# A minibinder against a gammaproteobacterial head-tail connector protein

A surface that mixes exposed leucines with charged side chains poses a double problem: a binder must cover the hydrocarbon while leaving nearby charges paired or hydrated. The head-tail connector protein from Gammaproteobacteria presents such a site, built mostly from helices.

Target sequence: MLLTLDEIKTARRDDQLPDGGFPPDPARDRFLTMLERAAHRHIEAITGRKLFAPGTAEAPLPDPLPDNALVLDGEQGEDIRLAMLLALGHWDDNREAVNVGNITTALPLGFAQLVSPYRWFSL

Starting minibinder, 80 residues: SMREIFRMLREIILEAEGMPPEEGQEVQQELVNIMHSLRRKPGESRYEEARRRLREILRRLPPEKYPRIRRMIRELIRAL

A model of the two together, with the target as the first chain:
């Protein structure tokens, strides 16, 4: 996953425990995981990019990276993560479309602004 | 710090997603534009321009609606 469940729940303003954690909610977790994966695939489809989390010692980046790779560090990482959270939030607010497998409802205009700079152009 | 400014901007952008599309779409677009402008422009005039654009958002919001978004924008203006 490119976003953690805690990051997603924080952005969705889910109720927090006094220690800053979230109560166990397996149905919510499955739904938000599905939405995160849908946001990931959608951004790859519209940008032509392959998205990667920043590499770590435990999970290094592929070597070599694909030509269309976008590593989510720095400003590009902030923009793409924010775009994922916007799409996720939109679908969470519009669950009827998601429940019938129709995620073609118009995304927020801010989403397009965040992803368009990173479009891959094969020459 | 600019890290705090961008964190505040992202939070407002996410909060604006909860608005009905007819009220929230322009707000989101302008906030993303302000964020990108602050990244690209050098100099102190960028803060004055960002404050002016944020005040215009406040002016255009429907009267007596969105108190949380209004508060967040005012806090951002103070931090700039």

Binder helix 1 lies against target L82, L85 and L86, and helix 2 against target L109, Q113 and L114. The target's acidic E75, E78, D79 and D93 and basic R12 and R13 border these patches. Every structure and every effect on binding described here comes from computation, not experiment. Each mutant is compared with its parent, the best design up to that point.

## 1. E17->K + N33->M

Binder E17, in helix 1, forms a salt bridge with target R12, touches L86 and H90, and hydrogen-bonds to the H90 backbone. Binder N33, in helix 2, hydrogen-bonds to target Q113. The pair is predicted to diminish binding. No reliable bound structure emerges, although a lysine might be repelled by R12.

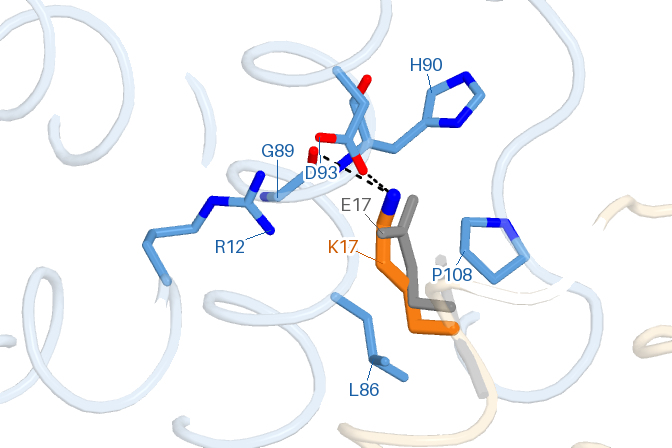
E17->K near target R12, H90 and D93, with the old side chain gray, the new one orange and target residues blue. These views use one predicted model apiece and draw its polar contacts as dashes; the text counts only contacts that most of the models share.

## 2. E17->D + M35->F

The acid that pairs with target R12 is shortened, and M35 of helix 2, which grazes target D79, L82 and L114, becomes aromatic. The predicted effect is strongly negative. The binder cannot be placed with confidence, so lost reach and added bulk both remain possible causes.

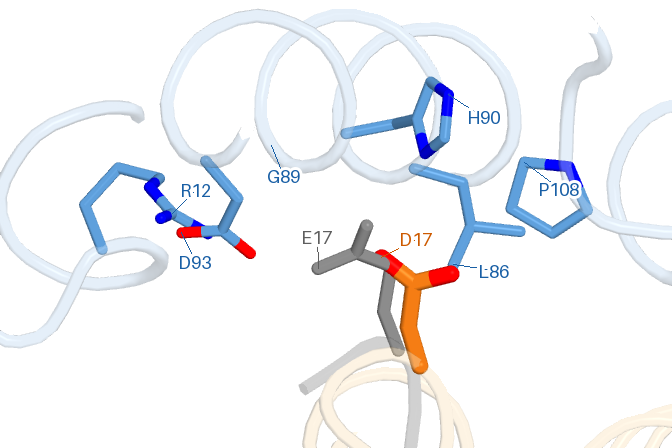
E17->D beside target R12, L86 and H90.

## 3. Q25->D + Q29->S

Both helix 2 glutamines rest on target L109, and Q29 also touches target Q113, hydrogen-bonding to it through the backbone. These substitutions are predicted to boost binding, and the mutant becomes the parent. Both new residues still meet L109, while S29 exchanges packing against Q113 for an additional hydrogen bond to it. Binder E17 also loses its close approach to the like-charged target D93. Either change could help, and neither substitution can be credited alone.

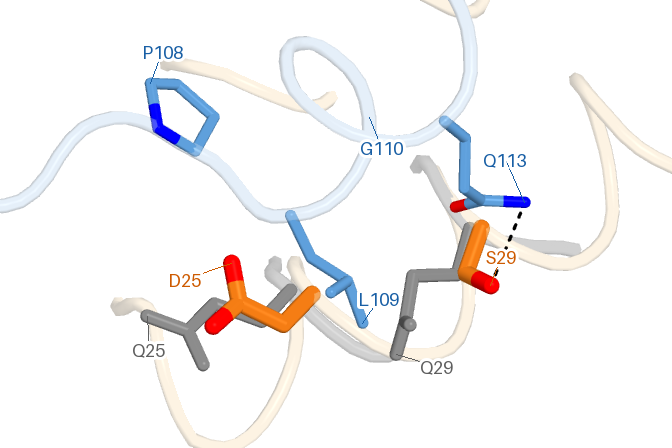
Q25->D + Q29->S with target L109 and Q113.

## 4. L14->F + E17->D

In helix 1, L14 covers target L82, L85 and L86. In this parent, E17 touches target L86, G89 and P108 and hydrogen-bonds to the H90 backbone. Predicted binding is essentially unchanged, and the parent is kept. F14 meets target A11 and L82, D17 retains only L86, and binder F6 and R10 pick up target E75. The new contacts may offset those lost.

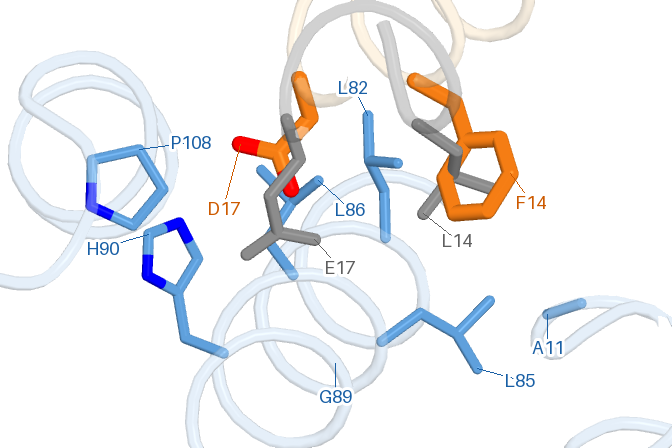
L14->F + E17->D among target A11, L82, L86 and H90.

## 5. R10->M + Q28->Y

R10 of helix 1 forms a salt bridge with target E78 and leans on L82. Q28 of helix 2 touches target L86 and G110, hydrogen-bonding to the glycine backbone. Replacing both is predicted to destabilize the complex severely. The bound geometry is uncertain, but methionine cannot form a salt bridge and tyrosine may be too bulky.

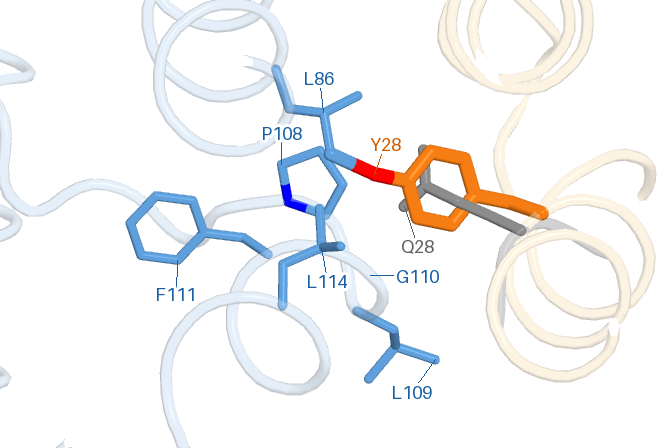
Q28->Y near target L86, G110 and F111.

## 6. R10->P + S29->Q

Binder R10 engages target E78 and L82, while S29 touches target L109 and hydrogen-bonds to Q113. The predicted effect is negative. P10 keeps the L82 contact without the salt bridge, and Q29 gives up serine's extra hydrogen bond. Both losses may matter, and proline may also strain helix 1.

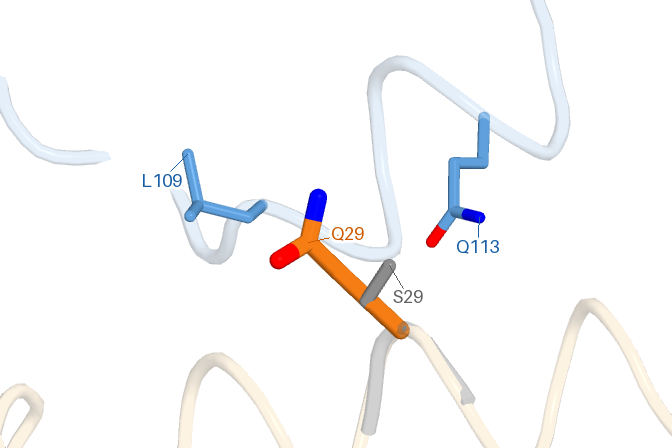
S29->Q beside target L109 and Q113.

## 7. E17->R + M35->E

Binder E17 lies against target L86, G89 and P108 and bonds to the H90 backbone; M35 skims target D79, L82 and L114. This mutant is predicted to diminish binding greatly. With no dependable model of the complex, repulsion is only a plausible reason: arginine could approach target R12, and glutamate target D79.

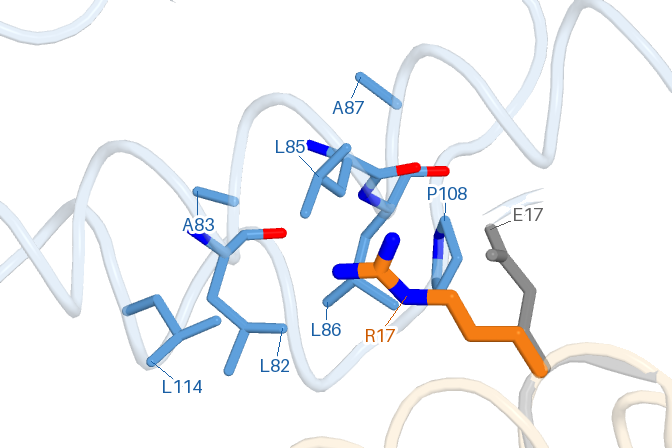
E17->R, overlaid on the parent's pose, with target L82, L86 and P108.

## 8. I13->F + N33->K

I13 of helix 1 sits on target L82 and L86, and binder N33 hydrogen-bonds to target Q113. The substitutions are predicted to destabilize the complex markedly. Their contacts cannot be established. The ring may crowd the leucines, or lysine may fail to replace the amide's hydrogen bond.

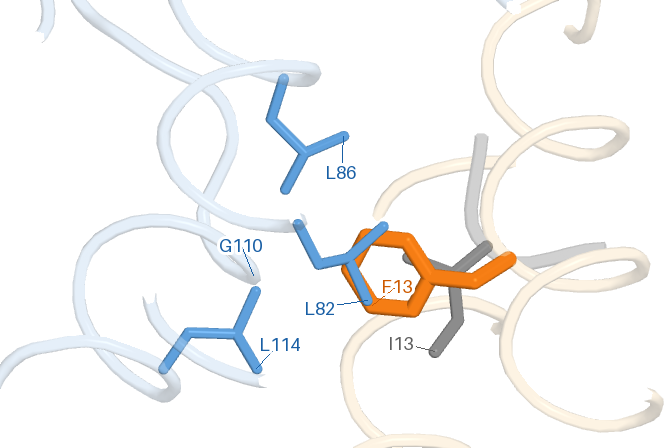
I13->F near target L82, L86 and L114.

## 9. S29->R

Binder S29 touches target L109 and hydrogen-bonds to Q113 through both backbone and side chain. Arginine here is predicted to diminish binding. It rests against Q113 but loses the hydrogen bonds and the L109 contact, suggesting that a small polar side chain fits this spot better.

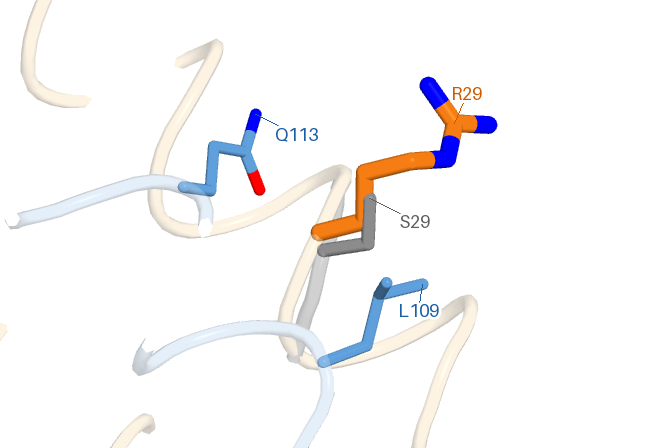
S29->R with target L109 and Q113.

## 10. E17->K + D25->Q

Binder E17 contacts target L86, G89, P108 and the H90 backbone, and D25 lies on target L109. A large negative effect is predicted. K17 loses the backbone hydrogen bond but keeps the packing and gains a salt bridge to target D93, while Q25 still meets L109. These contacts do not explain so large a penalty, though more positive charge near target R12 could contribute.

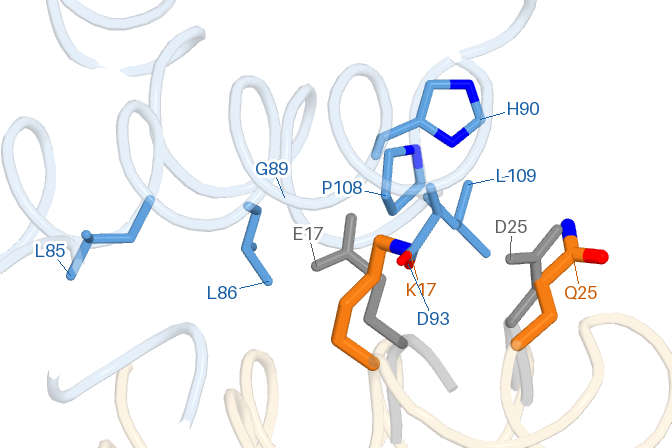
E17->K + D25->Q among target H90, D93 and L109.

## 11. Q28->Y

Binder Q28, which touches target L86 and hydrogen-bonds to the G110 backbone, now changes alone. Tyrosine is predicted to diminish binding sharply. No trustworthy bound arrangement results, perhaps because the ring lacks room so near the target backbone. This substitution could by itself account for mutant 5.

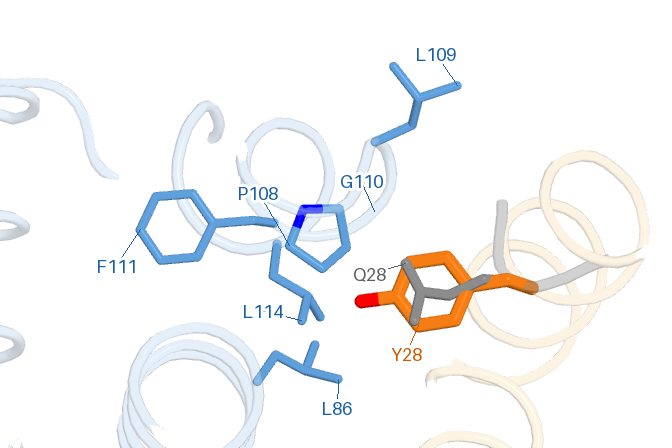
Q28->Y beside target L86, P108 and G110.

## 12. Q28->Y + M35->Y

Tyrosines replace both Q28, next to target L86 and G110, and M35, in light contact with target D79, L82 and L114. The predicted effect is strongly negative. The binder's placement is again unresolved. Since Q28->Y alone does similar harm, little is learned about position 35.

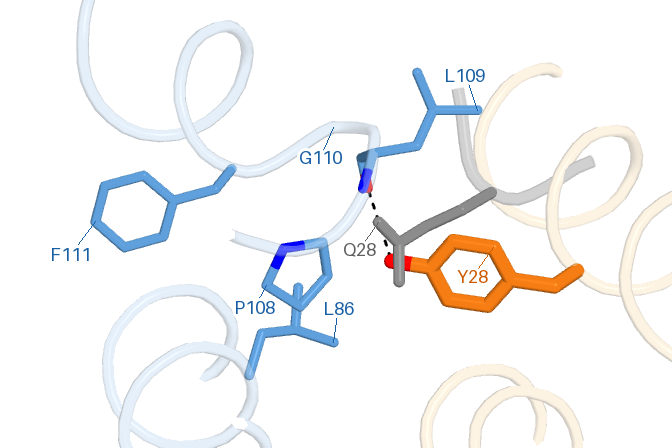
Q28->Y with target L86, L109 and G110.

## 13. V32->N

V32 of helix 2 nestles against target Q113 and L114. Asparagine is predicted to destabilize the complex greatly. It keeps both neighbors, but binder I13 and L14 lose target L86, and binder R10 moves its salt bridge from target E78 to E75. Placing an amide against leucine probably costs hydration and disturbs the packing of helix 1.

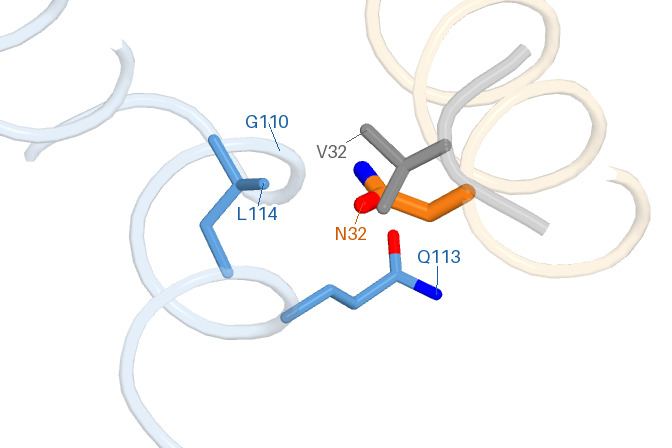
V32->N beside target G110, Q113 and L114.

## 14. E17->Q

This substitution removes the charge from binder E17, which touches target L86, G89 and P108 and hydrogen-bonds to the H90 backbone. The predicted effect is neutral, so the parent stays. Q17 touches L86 and G89 and bonds to the L86 backbone instead. Negative charge here appears dispensable in this parent.

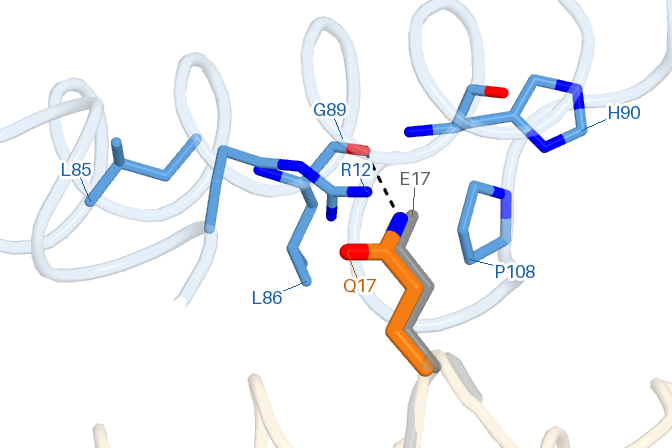
E17->Q near target R12, L86, G89 and H90.

## 15. R39->K + R68->K

R39 of helix 2 touches target E75 and forms salt bridges with E78 and D79. R68 of helix 4 sits near the like-charged target R13. The two lysines are predicted to diminish binding substantially. The same contacts persist and so leave the loss unexplained. Arginine's broader hydrogen-bonding group may suit the acidic cluster better, but neither substitution is tested alone.

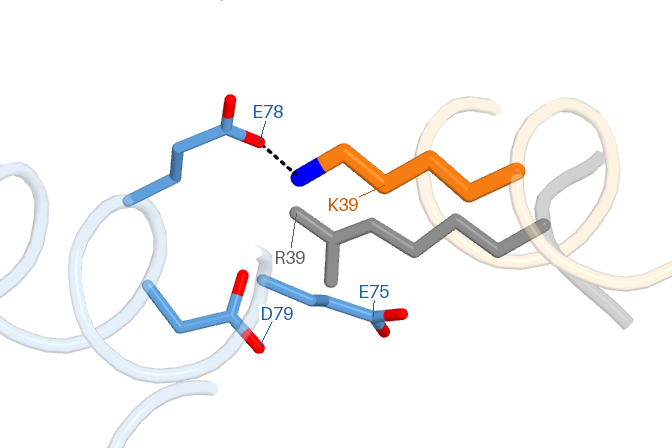
R39->K facing target E75, E78 and D79.

## 16. Q28->I

Binder Q28 contacts target L86 and G110, with a hydrogen bond to the G110 backbone. Isoleucine is predicted to stabilize the complex, and this mutant becomes the parent. I28 only brushes target P108 and G110. Meanwhile binder E17 leaves P108 and regains its salt bridge with target R12, though it also nears D93 again. The gain may be indirect, with a compact side chain letting the binder settle where tyrosine would not.

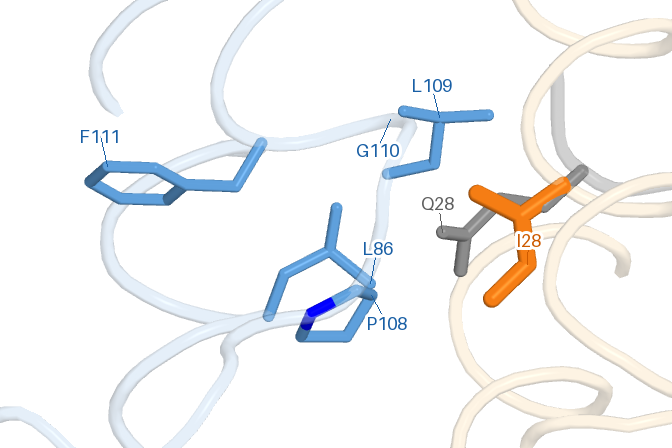
Q28->I near target L86, P108 and G110.

## 17. I13->L + R68->N

Binder I13 rests on target L82 and L86, and binder R68 lies close to target R13. The predicted effect is negative. L13 makes only glancing contact with the two leucines, and N68 has no persistent partner. Looser hydrophobic packing may outweigh any relief of charge repulsion.

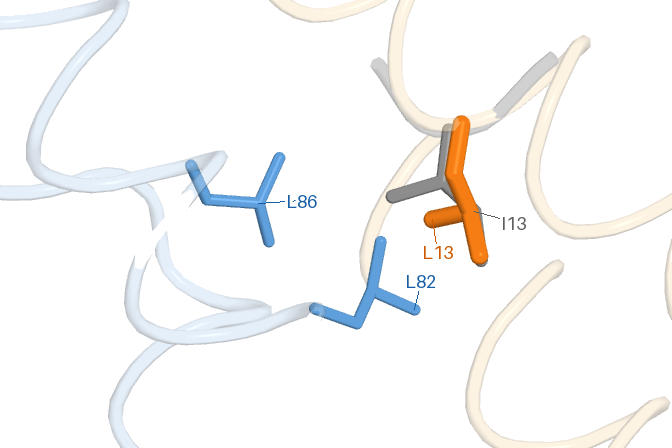
I13->L beside target L82 and L86.

## What the target asks of a binder

The best design is mutant 16, which carries Q25->D + Q28->I + Q29->S. Its interface is modelled with confidence, and it is predicted to bind far better than the starting design.

Final sequence: SMREIFRMLREIILEAEGMPPEEGDEVISELVNIMHSLRRKPGESRYEEARRRLREILRRLPPEKYPRIRRMIRELIRAL

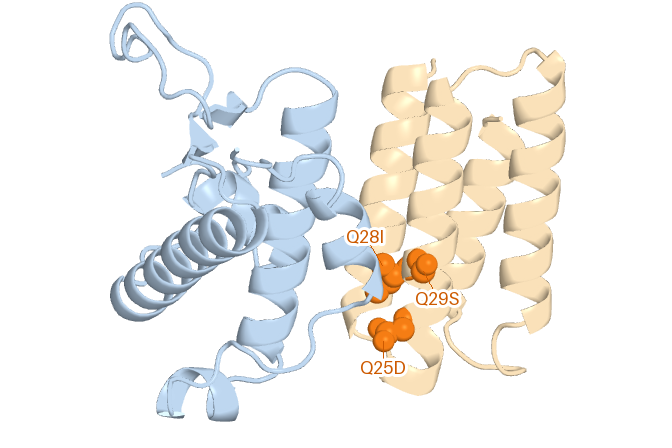
The final complex, with the target pale blue, the binder pale orange and side chains that differ from the start as orange spheres.

The predictions favor an aliphatic center, with binder I13 and L14 over target L82 and L86, and binder V32 against target L114. Beside it, binder S29 and N33 hydrogen-bond to target Q113, and binder D25 rests on target L109. At binder position 28, compact isoleucine is preferred to glutamine, even at the cost of a hydrogen bond.

Around the edge, the favored design pairs binder R10 and R39 with the target's E75, E78 and D79 cluster, and binder E15 and E17 with target R13 and R12, respectively. Neutral glutamine also appears acceptable at position 17.

The clearest things to avoid in the binder, each seen in a single substitution, are tyrosine at 28, a polar amide at 32 and arginine at 29. With less certainty, because they occur only in pairs, the predictions also disfavor positive charge at 17 and the replacements tried for binder R10, I13, N33, M35, R39 and R68.